# Fitting a nanobody to translation initiation factor IF-1

How do you hold on to a surface that is part grease, part polar side chain and part bare backbone? Nonpolar groups need a close fit, while polar groups give up water on binding and need a partner in return. That is the problem posed by this site on translation initiation factor IF-1 from Verrucomicrobiota. All the structures we will see are models, and every effect on binding is a computed estimate that no experiment has tested.

Here is the target: MRGVTENFALDARLTAVLNNTAFRAELANGHAFTAFAGRDDEPRAAGLVPGARVRVEMSPYDMSRGRILFEEKAKT

And here is our starting nanobody: DVQLVESGGGLVQPGGSLRLSCAYSGSISSIVIVDWYRQAPGKERELVAGILLRSRDPADSTNYADSVKGRFTISRDSAKNTVYLQMNSLKPEDTAVYYCNALAVRGGEGEYYWGQGTQVTVSS

Computed backbone of the complex, before any changes:
Amino acid sequence: MRGVTENFALDARLTAVLNNTAFRAELANGHAFTAFAGRDDEPRAAGLVPGARVRVEMSPYDMSRGRILFEEKAKT
Amino acid sequence: DVQLVESGGGLVQPGGSLRLSCAYSGSISSIVIVDWYRQAPGKERELVAGILLRSRDPADSTNYADSVKGRFTISRDSAKNTVYLQMNSLKPEDTAVYYCNALAVRGGEGEYYWGQGTQVTVSS
């Protein structure tokens, strides 16, 4: 098996707020999905607004959703 | 180094049907999703439908713009390295150049590749 099997990261833009940890988002090509924050990131996610640019982690097996990456959290 | 070639466009009457093909080649194992977009004159390019090439569940592998749900069906034939867009119940507002797009992932990074497009004209 030689296809993509691991999660990968992409740039996305938020288009709507669903709640404190979930958002509608689009990839650069216009693919729409639900972006979400992990529980440890809820305080940082609560401040996100439509138009924000985020990186998201996505699965090659399910691109209907992606986890928002807060790159700086690895140091705190 | 992914190449995409669309075909199957043409002129059709309202209510008619067409099937578009997107043949992909090159680093095909790196492709995770193939999308169809369309662009009408004077308008922004918009997503029409997408298919996830790695999904094992067909119900979870496809998505559609609201404007085409129930009329368009995206599918694939992995043996032919081709993605299809079956377009039924065509309307004048479906007139556009249709493009396929591939998201390919290498080393955890994504790149987008576009075909040259195929014209679909729905004439009342």
């Amino acid at each position: 098996m030689r296809g993509v099997t691991e999660n990968f990261a992409l740039d996305a833009r938020l288009t709507a707020v669903l709640n404190n940890t979930a958002f509608r988002a689009e990839l650069a090509n216009g693919h729409a999905f639900t972006a979400f924050a992990g529980r440890d990131d809820e305080p940082r996610a609560a401040g996100l607004v439509p138009g924000a640019r985020v990186r998201v982690e996505m699965s090659p097996y399910d691109m209907s959703r992606g986890r928002i990456l807060f790159e700086e959290k690895a140091k705190t | 180094d992914v190449q995409l070639v669309e075909s199957g466009g043409g002129l059709v009457q309202p209510g008619g049907s067409l099937r578009l093909s997107c043949a992909y080649s090159g680093s095909i194992s790196s492709i995770v999703i193939v999308d169809w977009y369309r662009q009408a004159p004077g308008k922004e390019r918009e997503l029409v439908a997408g298919i996830l090439l790695r999904s094992r569940d067909p119900a979870d592998s496809t998505n559609y713009a609201d404007s085409v749900k129930g009329r368009f069906t995206i599918s694939r034939d992995s043996a032919k390295n081709t993605v299809y867009l079956q377009m039924n119940s065509l309307k004048p507002e479906d007139t556009a150049v249709y493009y396929c797009n591939a998201l390919a992932v290498r080393g955890g990074e994504g790149e987008y590749y576009w075909g040259q497009g195929t014209q679909v004209t729905v004439s009342s």

We number sequentially along each chain, without an antibody numbering scheme. The target offers nonpolar V4, F8, L10, P60 and M63, polar N29 and H31, and charged R55. Each step swaps one or more binder residues in the template, our best design so far.

## L52F

We begin in CDR2, where leucine 52 rests against the target's Y61 and M63. With phenylalanine there, predicted binding is about the same. The ring lies on target H31 instead, and binder R56 picks up Y61. One set of contacts seems to pay for another, and we keep the template.

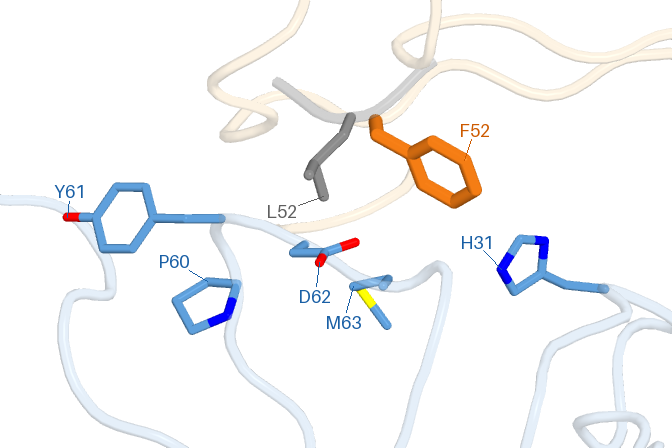
L52F beside target H31, Y61 and M63, with the old side chain gray, the new one orange and target residues blue. The close-ups each come from a single predicted structure, whose polar contacts are dashed; only those that persist from model to model count as bonds in the text.

## S29Y/L103F/Y112D

Binder S29, in CDR1, makes a backbone hydrogen bond with target V4. In CDR3, L103 touches target L10 and M63, and Y112 covers target A28 and N29. The calculation disfavors the triple swap. It finds no reliable placement for the nanobody, so we have no new contacts to read. Replacing a packed ring with a carboxylate could be costly, but we cannot separate the three swaps.

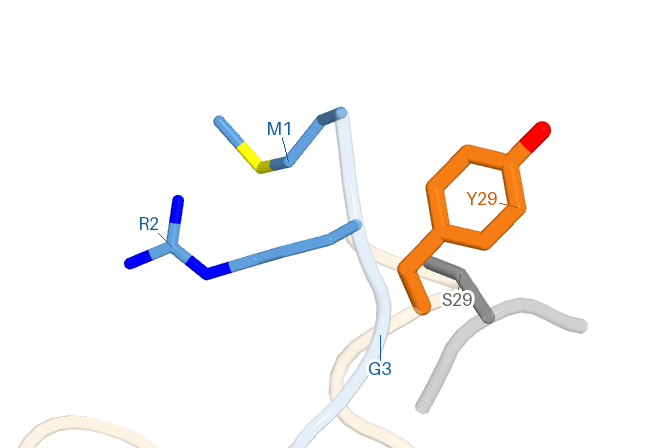
The S29Y swap, with target M1, R2 and G3.

## D35N

Aspartate 35 in CDR1 only grazes the target's N29 and H31. Make it an amide, and computed binding holds steady. Asparagine still brushes target N29, while binder R54 loses its hydrogen bond to target Y61. At this short reach, the charge appears to matter little.

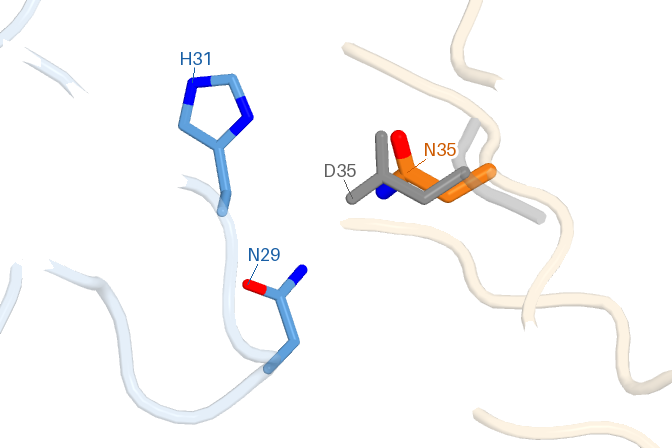
D35N near target N29 and H31.

## S30I/V105Y/E109Q

Binder S30 skims target V4, V105 sits on target V4 and F8, and E109 forms a salt bridge with target R55. This set is predicted to bind about as tightly as the template. The nanobody shifts, with Y105 on target F8 and P60, Q109 hydrogen bonding to R55, and I30 making no lasting contact. Binder I33 and L52 gain target H31, while V32 loses target V4 and Y37 loses its bonds to target N29. The rearrangement probably evens out.

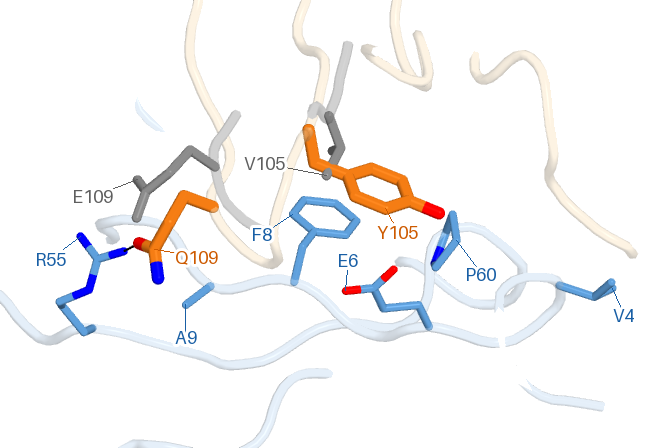
V105Y and E109Q among target V4, F8, R55 and P60.

## S30F/R54S/G108P

Binder R54 is busy: it lies along target G3, P60 and Y61, and hydrogen bonds to Y61 and the V4 backbone. S30 is at the fringe of target V4, and G108 pairs with the backbone of target A9. After the swaps, predicted binding is weaker. Proline keeps the A9 bond, F30 stays marginal, and S54 makes just a bond to the P60 backbone. Binder V32 also loses target F8, and L52 loses Y61. Thinner packing may be responsible, though no single swap can take the blame.

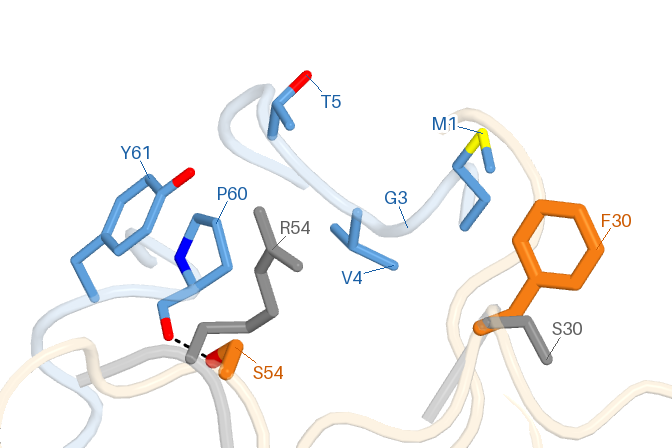
R54S and S30F, with target G3, V4, P60 and Y61.

## E109G/G110V/Y112I

All three sit in CDR3. E109 pairs with target R55, G110 lightly touches target A9 and L10, and Y112 lies over target A28 and N29. Computed binding goes down sharply, and the model cannot settle on a trustworthy complex. Moving a glycine while removing a charge and a ring may upset the loop's shape, but that is conjecture.

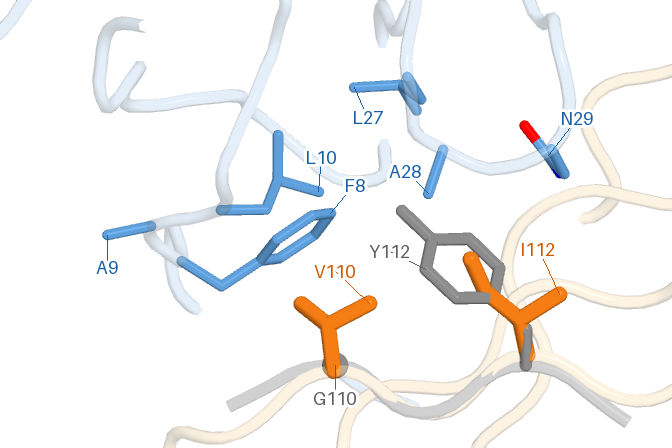
Y112I and G110V, with target A9, L10, A28 and N29.

## V105L

Now we add a single carbon to binder V105, which touches target V4 and F8. The variant is predicted to bind more weakly. Leucine retains only F8, and binder V32 loses V4 as well. The longer side chain may disturb the fit around target V4. Size alone cannot be the rule, since tyrosine was tolerated here with other swaps and a shifted pose.

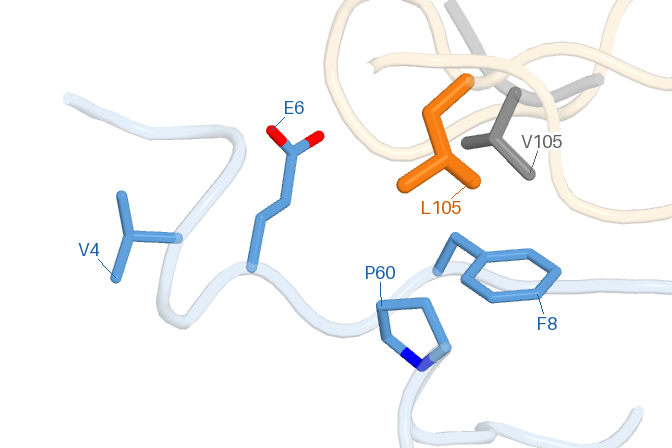
V105L next to target V4 and F8.

## I33Y/L52F/G108R

Binder I33 and L52 both touch target M63, L52 also reaches Y61, and G108 bonds to the target's A9 backbone. The calculation has no real preference between this variant and the template. R108 keeps the backbone bond and adds a salt bridge to target E6, F52 meets target H31 and M63, and Y33 merely brushes target N29. An exposed salt bridge may earn little, or the lost packing at 33 may offset it.

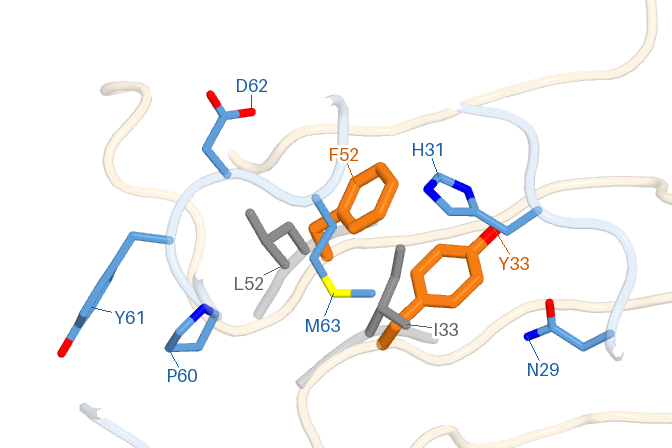
L52F and I33Y, with target N29, H31, Y61 and M63.

## I28T/V32I/V105A

Binder I28 has no regular partner. V32 nestles among target V4, F8, P60 and M63, and V105 shares V4 and F8. Predicted binding hardly moves. I32 and A105 keep those same partners, and T28 remains unengaged. This patch apparently accepts modest changes among small nonpolar side chains, so we still have our starting template.

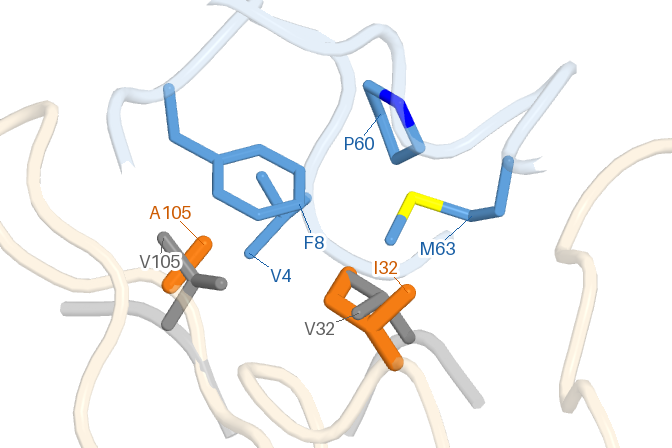
V32I and V105A against target V4, F8, P60 and M63.

## S29N

Binder S29 holds target V4 through a backbone hydrogen bond. With asparagine, computed binding is essentially unchanged. The bond survives, as you might expect when it needs no side chain, and the new residue touches target M1. That contact seems to add little, and binder R54 meanwhile drops its bond to target Y61.

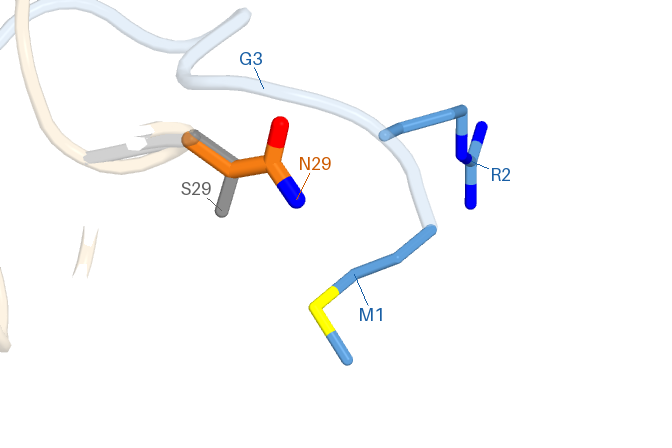
S29N beside target M1, R2 and G3.

## L52N/V105P/Y112F

Here we change L52, on target Y61 and M63; V105, on target V4 and F8; and Y112, on target A28 and N29. Predicted binding is stronger, and this becomes the template. N52 hydrogen bonds to the target's P60 backbone, and P105 keeps V4 and F8. F112 adds target L10 and L27 to its partners, while binder L103 gains F8. Losing the hydroxyl may let the ring settle into a nonpolar spot, and proline may steady CDR3, but the credit belongs to the set.

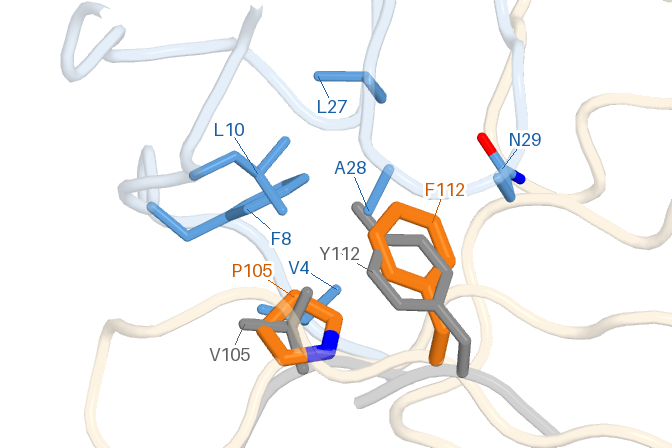
Y112F and V105P, with target V4, F8, L10, L27, A28 and N29.

## I33M

In CDR1, isoleucine 33 touches target M63. The calculation favors methionine, and we carry it forward. It keeps M63 and also reaches target H31. Because this swap comes alone, we can credit it directly. A flexible, unbranched chain plausibly fits between the two better than branched isoleucine or the rigid tyrosine we saw earlier.

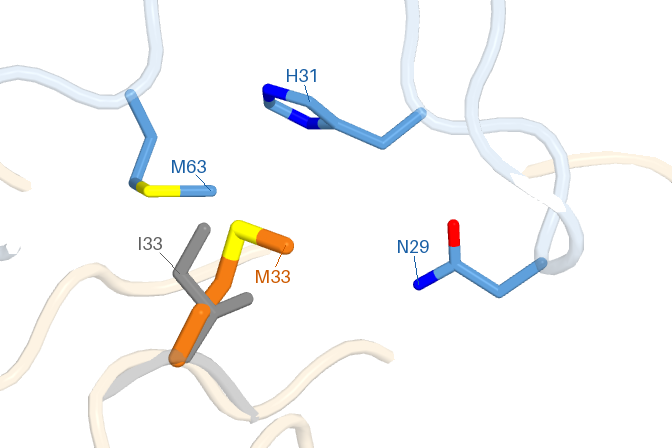
I33M with target N29, H31 and M63.

## S29Y/D35E/D57G

Binder S29 has its backbone bond to target V4, D35 grazes target N29, and D57 in CDR2 has no consistent contact. Computed binding goes up, so all three swaps enter the template. Y29 keeps the bond and lies against target M1, while G57 stays clear. E35 hydrogen bonds to target N29 and H31, and framework Y37 gains contacts with target G30 and the H31 backbone.

Glutamate's extra carbon may supply the reach that aspartate and asparagine lack, although we never see it alone. Notice, too, that S29Y was in a disfavored set earlier. A combination's outcome is no verdict on each member.

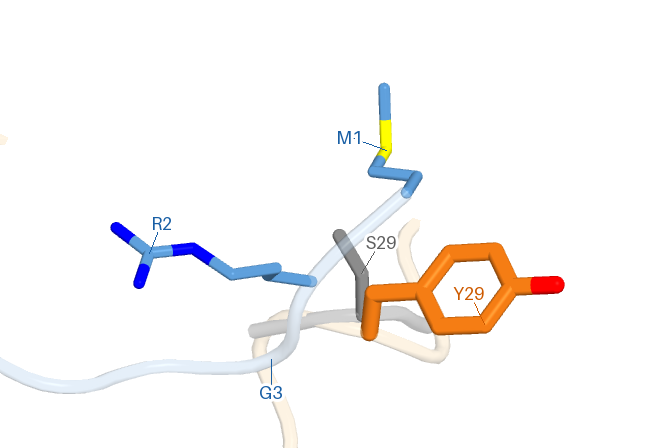
The S29Y swap near target M1, R2 and G3.

## S30L/V32Y/G108V

Binder S30 is at the edge of target V4, V32 sits among target V4, F8, P60 and M63, and G108 pairs with target A9. This variant is predicted to bind much more weakly. V108 keeps the backbone bond and L30 finds no stable partner. Y32 holds only F8 and P60, and binder R54 and P105 both lose V4. A large ring may be crowding this patch, though the other two swaps could contribute.

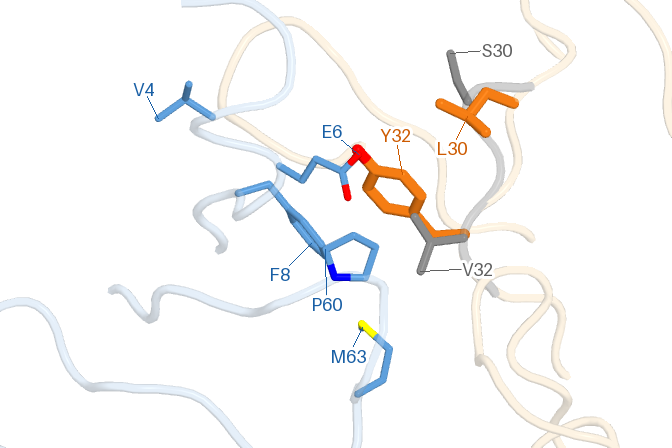
V32Y and S30L, with target V4, F8, P60 and M63.

## E109S

Next we take binder E109, the salt-bridge partner of target R55, down to serine. Predicted binding stays about level. Serine hydrogen bonds to R55, as glutamine did earlier, so a neutral polar partner seems sufficient. With nothing gained, the template keeps glutamate.

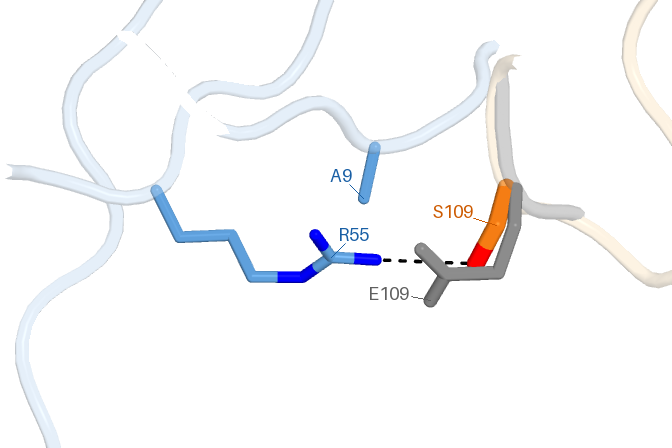
E109S beside target A9 and R55.

## Y29F/P105F/F112T

Binder Y29 contacts target M1 and V4, P105 touches target V4 and F8, and F112 spans target L10, L27, A28 and N29. The calculation strongly disfavors these swaps. F29 keeps its contacts, but T112 retains only target N29. F105 leaves V4 to lie on target F8, L10 and M63, binder L103 trades F8 for L27, and G110 loses a backbone bond to target A9. The likeliest reading is that CDR3 repacks poorly with bulk added at 105 and removed at 112.

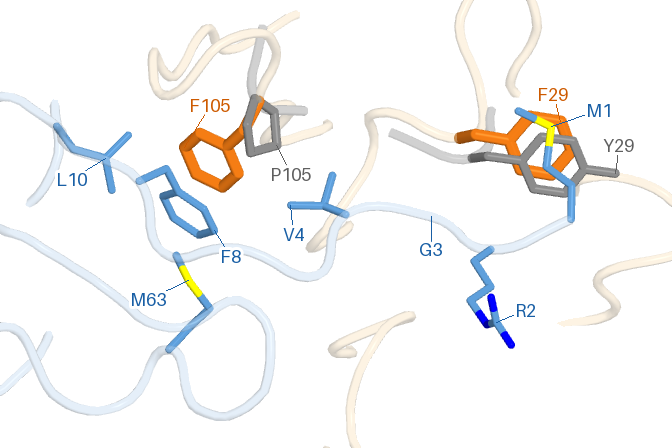
P105F and Y29F, with target M1, V4, F8, L10 and M63.

## R54T

Binder R54 stretches over target G3, P60 and Y61 and bonds to the V4 backbone. With threonine, computed binding shows no clear change. T54 touches P60 and hydrogen bonds to its backbone, which apparently suffices. Arginine's long reach looks dispensable here, so be cautious about blaming its loss for the earlier R54S combination. The template stays.

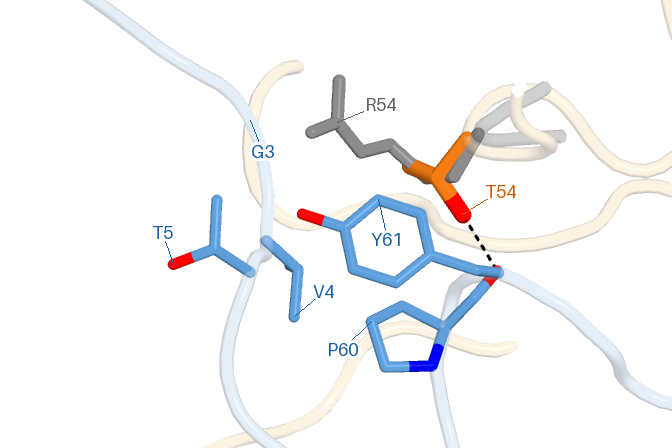
R54T among target G3, V4, P60 and Y61.

## L52N/V105P/Y112F/I33M/S29Y/D35E/D57G

These seven swaps make our best design, which has a confidently modeled interface and is predicted to bind far more tightly than the start.

Its sequence is: DVQLVESGGGLVQPGGSLRLSCAYSGSIYSIVMVEWYRQAPGKERELVAGINLRSRGPADSTNYADSVKGRFTISRDSAKNTVYLQMNSLKPEDTAVYYCNALAPRGGEGEFYWGQGTQVTVSS

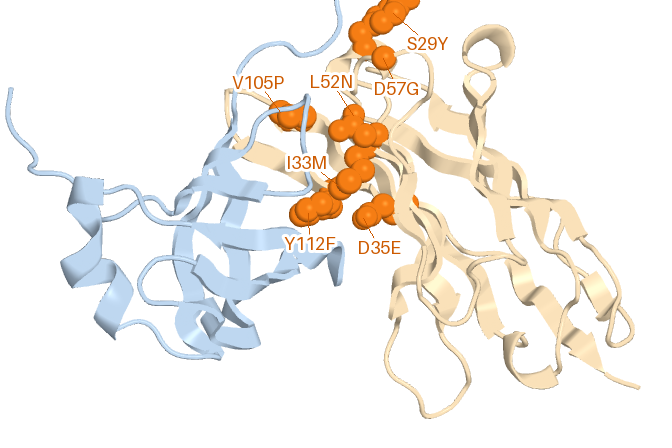
The final complex, with the target pale blue, the binder pale orange and the side chains that differ from the start as orange spheres.

So what does this target want? On its V4, F8, P60 and M63 patch, the predictions favor compact nonpolar side chains: binder V32 and P105, with L103 alongside. They favor flexible methionine at binder 33, between target H31 and M63, and a set that puts phenylalanine at 112, against target L10, L27, A28 and N29.

Around target N29 and H31, the favored design supplies hydrogen bonds from binder E35, Y37 and N101, with W114 packed on N29. Backbone bonds tie binder 29 to target V4, and binder 108 and 110 to target A9. Binder N52 bonds to the target's P60 backbone, while 54 and 109 can each manage with a smaller polar side chain.

The predictions argue against leucine at binder 105 and, from combined swaps only, against a ring at 32 or the loss of the ring at 112. Above all, they favor keeping the close fit around target V4 and F8 while giving the polar edge partners that can reach it.